# A nanobody against a MoaD/ThiS family protein from Kocuria, one step at a time

The target is a MoaD/ThiS family protein from Kocuria, which may be one domain of a longer chain: MTVHYFAAAKAARGVETEELDISDLGNGSPTTLADVLAHLGSAHTEGRASGKTLTEVFARCTFLVDGTSSRREDAVPSTGRLDIMPPFAGG

The starting nanobody, our first template: QVQLQESGGGLVQAGGSLRLSCAASGTISSILLMGWYRQAPGKEREFVAAIDSDGDTVYADSVKGRFTISRDNAKNTVYLQMNSLKPEDTAVYYCAVELLDPEIGEYYDYWGQGTQVTVSS

Backbone model:
């Protein structure tokens, strides 16, 4: 699947996009968004911008799987697109 | 402090077009992301579109192909061109920005007051 990072998530990861093979992340079960986020957070632990790690940024992000807001328990497709962007807090 | 001024909302017939604008002013350092959310009566606020400082865009599937987001970095302004409007697009549209304060390394989110878009059949 293609992962696309925006704003603070892009700064924390250091790239705009990456290809990710998620077939092994589900341990025999369908891979969830939580599995993907856990993998990315454990693989990229260095704070790049503002001292925030990727895992810390994920706690405040919105996730779109193929353009639809998704929850961490939702299954993700192996060939889809994941957009990771910080949420806007309501005022 | 940052203030957001939205404009361009109104009443339009189905199939019509509107262009929303949102200008950011005040103490502005680095605006990383500008975007739009909307909230219809009785529904949760939902994401519409966003554009980052590099010009990368993201759209909710429900508006893809009909709405176009753009920004003018010199004016700190974001635009939403809404074409082929449907009654389902009726909502209050909120402009939002995320900026980084480089002095303390913190992220701040700011919201506009919202502008009403009503699409009649």
């Amino acid at each position: 699947m293609t992962v696309h990072y925006f704003a603070a998530a892009k700064a924390a990861r250091g790239v705009e996009t990456e290809e990710l093979d998620i077939s092994d992340l589900g341990n025999g079960s369908p891979t969830t968004l939580a599995d993907v986020l856990a993998h990315l957070g454990s693989a990229h632990t260095e704070g790049r911008a503002s001292g925030k790690t990727l895992t810390e940024v994920f706690a405040r992000c919105t996730f779109l799987v193929d353009g639809t807001s998704s929850r961490r328990e939702d299954a993700v497709p192996s060939t889809g697109r994941l957009d990771i962007m910080p949420p806007f807090a309501g005022g | 402090q940052v203030q957001l001024q939205e404009s361009g909302g109104g009443l339009v017939q189905a199939g019509g077009s509107l262009r929303l604008s949102c200008a950011a002013s005040g103490t502005i350092s680095s605006i990383l992301l500008m975007g739009w959310y909307r909230q219809a009566p009785g529904k949760e606020r939902e994401f519409v579109a966003a554009i980052d400082s590099d010009g990368d865009t993201v759209y909710a599937d429900s508006v893809k192909g009909r709405f176009t987001i753009s920004r003018d970095n010199a004016k700190n302004t974001v635009y939403l061109q809404m074409n082929s409007l449907k009654p389902e697009d009726t909502a209050v549209y909120y402009c939002a920005v995320e900026l980084l304060d480089p002095e303390i390394g913190e992220y701040y989110d700011y919201w506009g007051q919202g502008t009403q878009v009503t699409v009649s059949s």

Everything said here about structure and binding was computed by structure prediction; none of it was measured.

## CDR1, CDR2 and CDR3 around Phe6 and Phe88

Step 1 was p.Val58Trp/p.Glu98Phe, counting residues straight along the chain rather than by an antibody scheme. In the template, Val58 in CDR2 lay against the target's Phe6 and Asp83. Glu98 in CDR3 paired its charge with the target's Arg60 and rested on Pro86.

Predicted binding was much weaker, and the template stayed as it was. The model could not place this variant reliably, so its new contacts are unknown. My inference is that tryptophan was simply too big for the space valine had filled, though the pair was never separated.

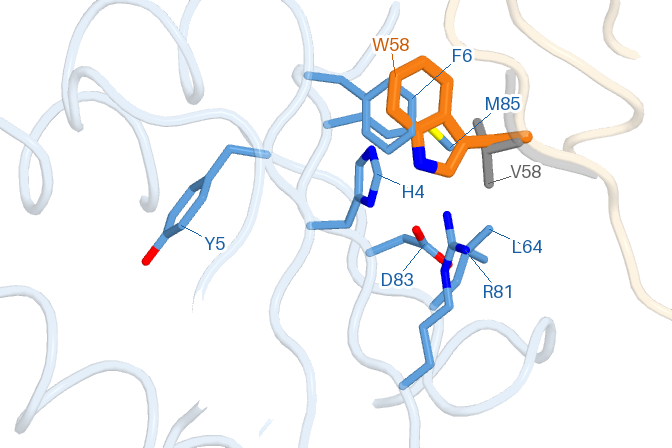
Close-up of p.Val58Trp, laid onto the earlier design's pose, near the target's Phe6, Asp83 and Met85; the old side chain is gray, the new one orange and the target's residues blue. Each close-up shows one of several predicted models, with close polar atoms joined by dashes; a bond that most other predictions lack is treated as absent in the text.

Step 2 was p.Leu33Trp/p.Gly35Val/p.Ala96Tyr. Leu33 in CDR1 touched the target's Ala7 and Phe88, Gly35 only grazed Phe88, and Ala96 in CDR3 sat against that same phenylalanine.

This triple mutant came out behind in the prediction, so the template was kept. Again there was no dependable placement to read contacts from. All three side chains had grown at once, and crowding near Phe88 is a reasonable guess, but we can't say which one did the harm.

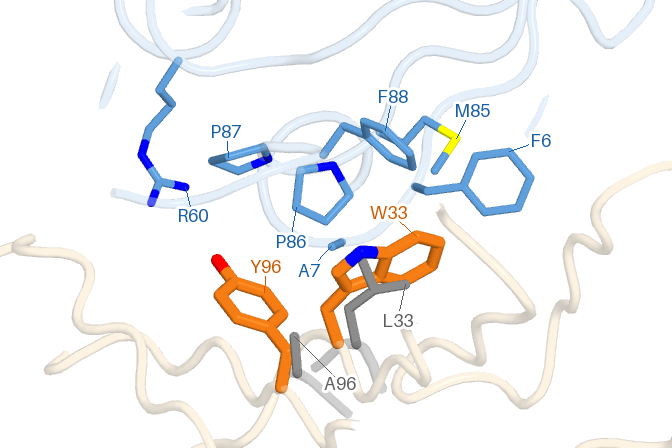
Close-up of p.Leu33Trp and p.Ala96Tyr near the target's Ala7, Pro86 and Phe88.

## The Ala8 side and the Arg60 side

Step 3 was p.Thr57Arg/p.Tyr107Leu. Thr57 in CDR2 made only slight contact with the target's Phe6 and Arg81, while Tyr107 in CDR3 covered Ala8.

The pair was predicted to be neutral, and neither mutation was carried forward. Leu107 still covered Ala8, and Arg57 still grazed Phe6. Around them, contacts were traded: the binder's Leu33 moved from Phe88 to Pro87, and Glu98 lost its salt bridge with Arg60. Leucine probably served because Ala8 is small and apolar, and asks for little more than an apolar partner.

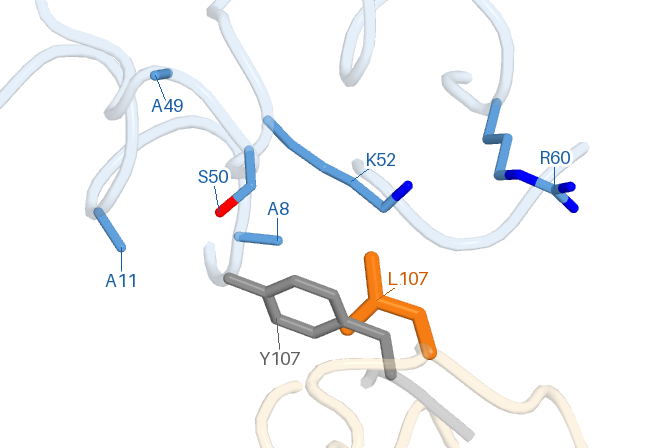
Close-up of p.Tyr107Leu near the target's Ala8, Ala49 and Ser50.

Step 4 was p.Asp52Tyr/p.Glu98Asp. Asp52 in CDR2 touched the target's Phe6 and formed a salt bridge with Lys10. Glu98 had the roles we saw in step 1, with Arg60 and Pro86.

The double mutant was computed to be very unfavorable, and the template did not change. No trustworthy pose came back. Since aspartate at 98 keeps the negative charge, I would suspect the bulky tyrosine at 52 first, but that is only an inference.

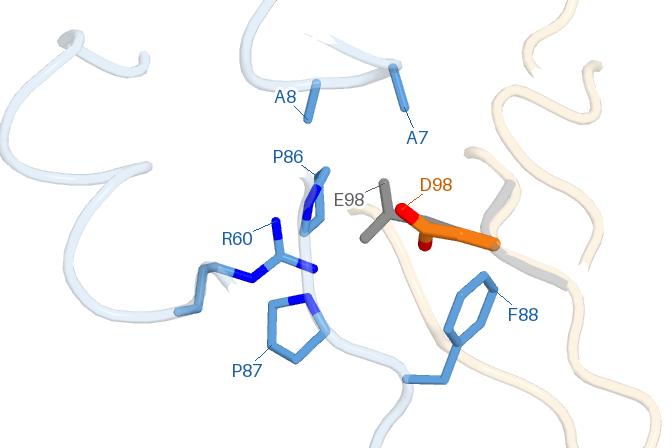
Close-up of p.Glu98Asp, laid onto the earlier design's pose, near the target's Arg60, Pro86 and Phe88.

Step 5 was p.Tyr107Arg/p.Asp109Ser. Tyr107 was back on the target's Ala8. Asp109, also in CDR3, did three things: it paired with Arg60, lay against Phe88, and used its side chain to hydrogen-bond to the backbone of Ala89.

This one was predicted to bind more weakly, and we went on from the same template. The variant's position was too uncertain to list contacts. Arginine's charge likely suits apolar Ala8 poorly, and serine offers little surface to Phe88, so either change could have contributed.

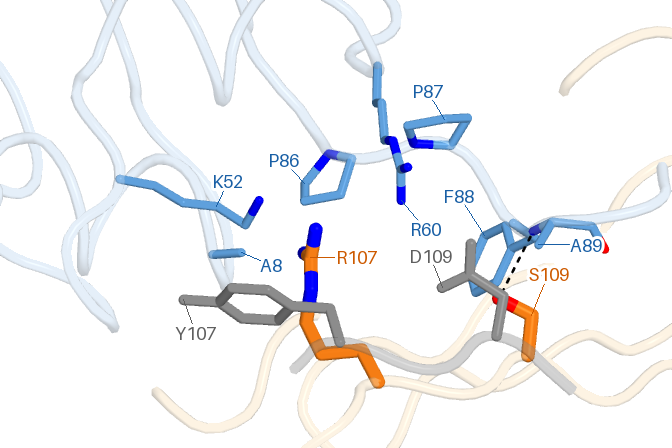
Close-up of p.Asp109Ser and p.Tyr107Arg near the target's Ala8, Arg60 and Phe88.

## CDR1 and the acidic stretch of CDR2

Step 6 was p.Leu32Phe/p.Gly35His, both in CDR1. Leu32 packed against the target's Ala7, and Gly35 just reached Phe88.

Predicted binding dropped sharply, and both mutations were discarded. The new contacts could not be resolved. Leucine to phenylalanine is a fairly modest change, whereas histidine put a ring where glycine had no side chain at all, so position 35 is the likelier source of trouble.

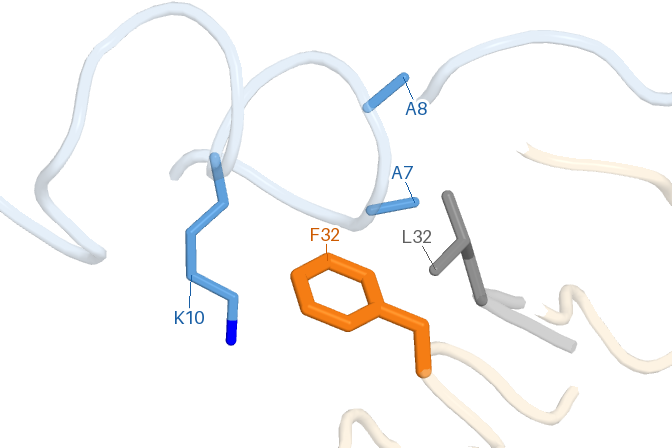
Close-up of p.Leu32Phe near the target's Ala7, Ala8 and Lys10.

Step 7 was p.Asp56His/p.Val58Tyr. Asp56 formed a salt bridge with the target's Lys10 but also sat near Glu16, a like charge. Val58 was still against Phe6 and Asp83.

The result was computed to be unfavorable, and the template held. With no firm pose, the contacts can't tell us why. Tyrosine is far larger than valine, and lack of room at 58 is one plausible reason.

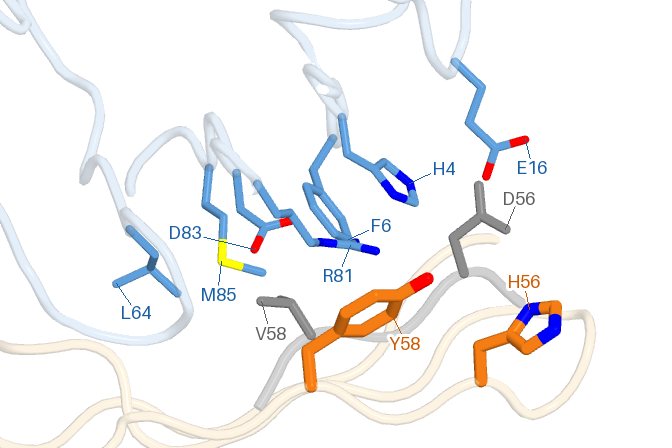
Close-up of p.Val58Tyr and p.Asp56His near the target's Phe6, Glu16 and Asp83.

Step 8 was p.Gly35Ala/p.Asp54Arg/p.Val58Leu. Gly35 and Val58 you have met. Asp54, in CDR2, shared the situation of Asp56: a salt bridge with the target's Lys10, and Glu16 uncomfortably close.

The triple mutant was predicted to be strongly deleterious, so all three mutations were dropped. The model gave no settled arrangement. Arginine at 54 would set a positive charge where a negative one had faced Lys10, and that reversal is my leading suspect, though the other two changes can't be cleared.

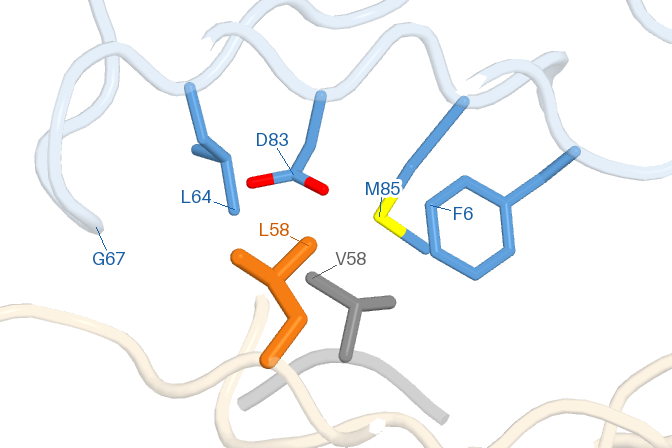
Close-up of p.Val58Leu near the target's Phe6, Asp83 and Met85.

## From the tip of CDR3 to its base

Step 9 was p.Gly105His/p.Glu106Asp. Gly105 brushed the target's Ser50 and Lys52, and Glu106 made only passing contact with Lys52.

Predicted binding was essentially unchanged, and the template stayed. Yet the contacts looked richer: His105 packed against Ser50, and Asp106 formed a salt bridge with Lys52. Why these brought no predicted gain, the contacts don't say.

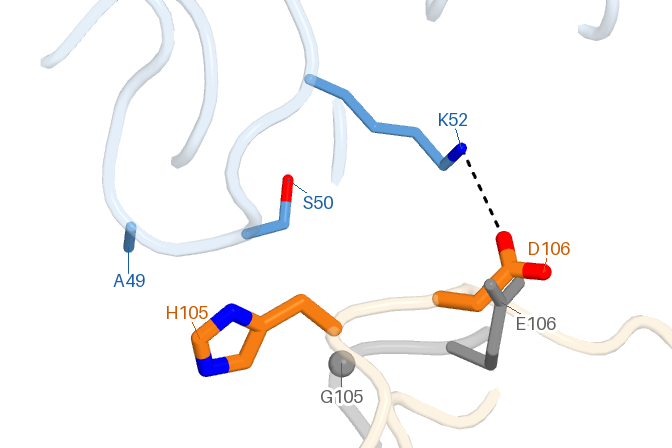
Close-up of p.Gly105His and p.Glu106Asp near the target's Ala49, Ser50 and Lys52.

Step 10 was p.Asp52Ala/p.Thr57Asn/p.Asp109Glu. Asp52 held the target's Phe6 and Lys10, Thr57 grazed Phe6 and Arg81, and Asp109 engaged Arg60, Phe88 and the backbone of Ala89.

On balance the prediction showed no real difference, and nothing was carried forward. Ala52 kept only a faint touch on Phe6, Asn57 behaved like threonine, and Glu109 now lay on Pro87. Asp56 lost its salt bridge with Lys10, while Tyr107 gained Ala49. Several charge pairs had gone at little predicted cost, perhaps because other contacts made up for them.

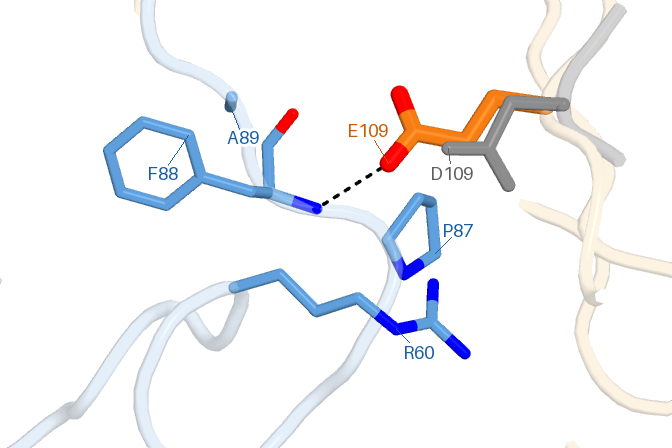
Close-up of p.Asp109Glu near the target's Arg60, Pro87 and Phe88.

Step 11 was p.Leu33Met/p.Asp109Ile. Leu33 touched the target's Ala7 and Phe88; Asp109 still had its links to Arg60, Phe88 and Ala89.

The pair came out ahead in the prediction, and both mutations entered the template. Met33 reached Phe6, Ala7 and Pro86, and Ile109 packed on Pro87 and Phe88. Val58 added Met85. The salt bridges from 98 and 109 to Arg60 were both gone, as was the contact between the binder's Trp111 and Ala89. Apolar side chains probably suit this largely apolar patch better than a charge does, but the two mutations share the credit.

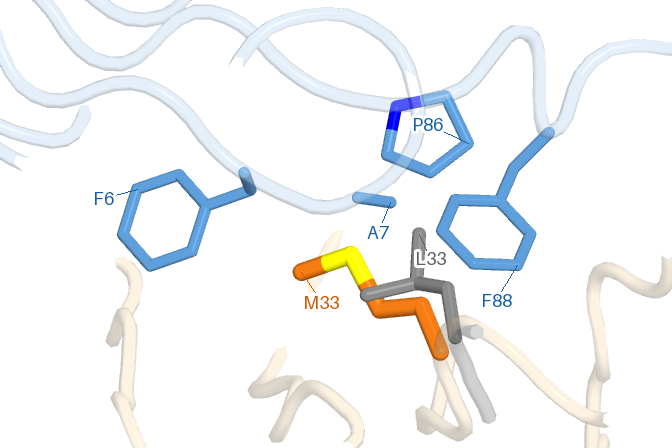
Close-up of p.Leu33Met near the target's Phe6, Ala7 and Pro86.

## CDR2 and CDR3 on the new template

Step 12 was p.Asp56Pro/p.Val58Thr. Asp56 now touched the target's Phe6 as well as pairing with Lys10, with Glu16 still nearby. Val58 packed on Phe6, Asp83 and Met85.

Predicted binding was stronger, and both mutations were kept. Pro56 only skimmed Phe6 and Glu16. Thr58 stayed on Phe6 and hydrogen-bonded to Asp83, and the side chain of Asp52 picked up a hydrogen bond to the backbone of Ala7. A likely reason is that threonine, close to valine in size, could also satisfy a polar neighbor; losing a negative charge near Glu16 may have helped too.

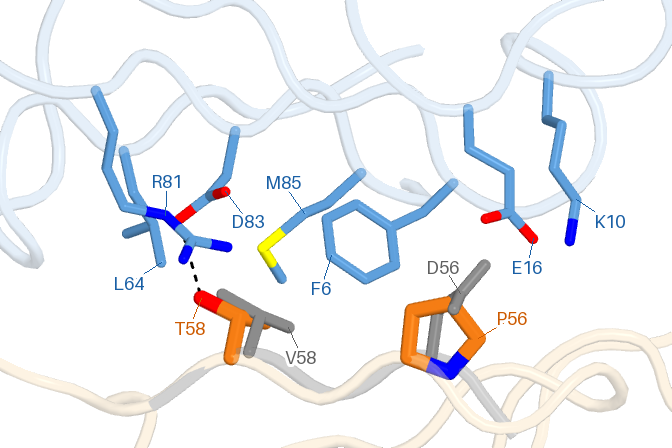
Close-up of p.Val58Thr and p.Asp56Pro near the target's Phe6, Glu16 and Asp83.

Step 13 was p.Ala96Ile/p.Glu98Asp/p.Glu106Ile. Ala96 sat on the target's Phe88, Glu98 on Pro86, and Glu106 barely met Lys52.

The combination was predicted to bind more weakly, so the template from step 12 remained. Ile96 kept Phe88, Asp98 touched both Pro86 and Phe88, and Ile106 had no lasting contact with the target. Met33 even gained Met85, and Pro56 gained Glu16. These contacts don't explain the loss.

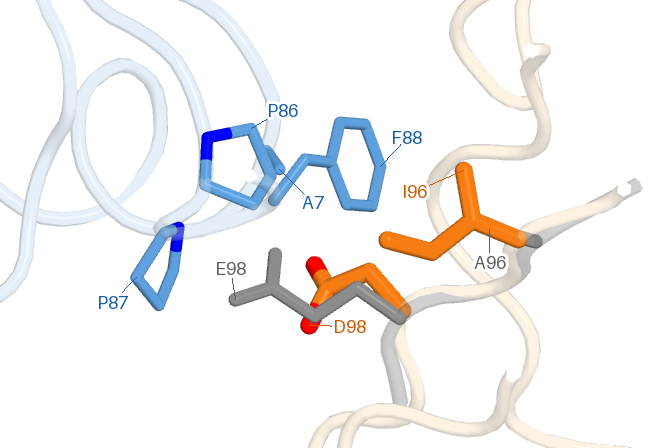
Close-up of p.Glu98Asp and p.Ala96Ile near the target's Pro86, Pro87 and Phe88.

Step 14 was p.Tyr59Phe/p.Glu98Asp/p.Glu106Ile. Tyr59, at the end of CDR2, lightly touched the target's Leu64 and Gly67. Glu98 and Glu106 were as in the previous step.

This set was predicted to be neutral, and the template was unchanged. Phe59 kept the same light touch, so the tyrosine's hydroxyl was probably not doing much. Asp98, Ile106, Met33 and Pro56 all behaved as they had in step 13.

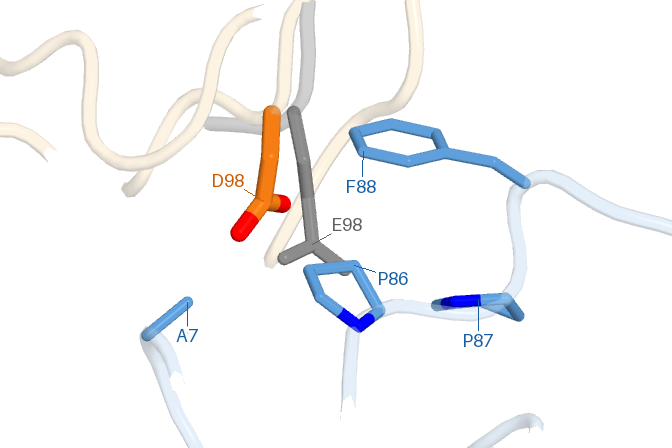
Close-up of p.Glu98Asp near the target's Pro86, Pro87 and Phe88.

Step 15 was p.Thr57Pro/p.Glu106Asp. Thr57 still made slight contact with the target's Phe6 and Arg81, and Glu106 with Lys52.

It fell far behind in the prediction, and neither mutation was retained. The pose was too unsure to interpret. Proline restricts the backbone much more than threonine does, which may be the cause; p.Glu106Asp had been part of a neutral pair in step 9, on the earlier template.

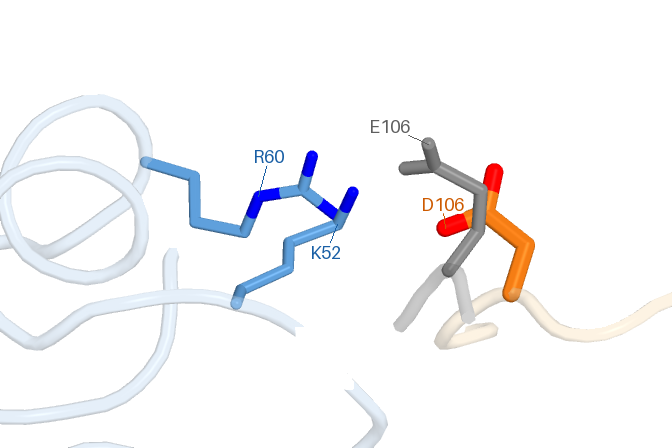
Close-up of p.Glu106Asp, laid onto the earlier design's pose, near the target's Lys52 and Arg60.

Step 16 was p.Tyr59Phe/p.Ala96Ile/p.Glu98Asp. The starting contacts were familiar: Tyr59 lightly on the target's Leu64 and Gly67, Ala96 on Phe88, Glu98 on Pro86.

The trio was predicted to be beneficial, and all three mutations joined the template. Phe59, Ile96 and Asp98 kept their predecessors' partners, while Met33 gained Met85 and Pro56 gained Glu16. Isoleucine offers Phe88 more apolar surface than alanine, a likely help. Both weaker relatives, steps 13 and 14, carried p.Glu106Ile, which hints against that mutation without proving it.

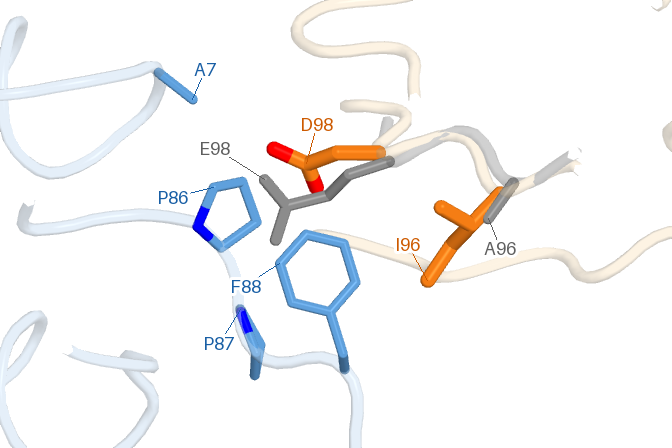
Close-up of p.Glu98Asp and p.Ala96Ile near the target's Pro86, Pro87 and Phe88.

## What this target wants from a binder

The template after step 16 was the best design overall, with predicted binding much stronger than the start's and moderate confidence in its interface. It carries p.Leu33Met, p.Asp56Pro, p.Val58Thr, p.Tyr59Phe, p.Ala96Ile, p.Glu98Asp and p.Asp109Ile: QVQLQESGGGLVQAGGSLRLSCAASGTISSILMMGWYRQAPGKEREFVAAIDSDGPTTFADSVKGRFTISRDNAKNTVYLQMNSLKPEDTAVYYCIVDLLDPEIGEYYIYWGQGTQVTVSS

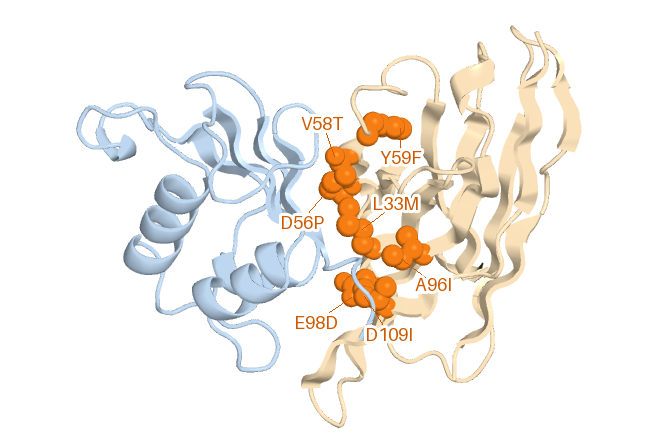
The whole final complex, with the target in pale blue, the binder in pale orange, and the side chains that differ from the start as orange spheres.

The predictions favor apolar side chains against the target's Phe6, Met85, Pro86, Pro87 and Phe88. Methionine at 33, and isoleucine at 96 and 109, fill that role, with the framework's Tyr37 and Phe47 alongside. At 109, losing the acid was no handicap when isoleucine replaced it, whereas serine was part of a weaker pair.

In CDR2, position 58 favors a side chain of modest size that can meet both Phe6 and Asp83, as threonine does. Tryptophan, tyrosine and leucine there all belonged to losing combinations. Asp52 and Asp54 face the target's Lys10 in the final model. Keeping them is sensible, although alanine at 52 was tolerated in one mixed set. Proline works at 56, near Glu16, but the set with proline at 57 did badly.

At 107, an apolar or aromatic residue suits Ala8, and arginine looks risky. Aspartate at 98 is acceptable in the right company.

Be wary of adding any side chain at Gly35: valine, histidine and alanine all appeared in weaker variants, though never alone. Most of these mutations were tested in groups, so single changes at 35, 58 and 106 would be the most instructive to compute next.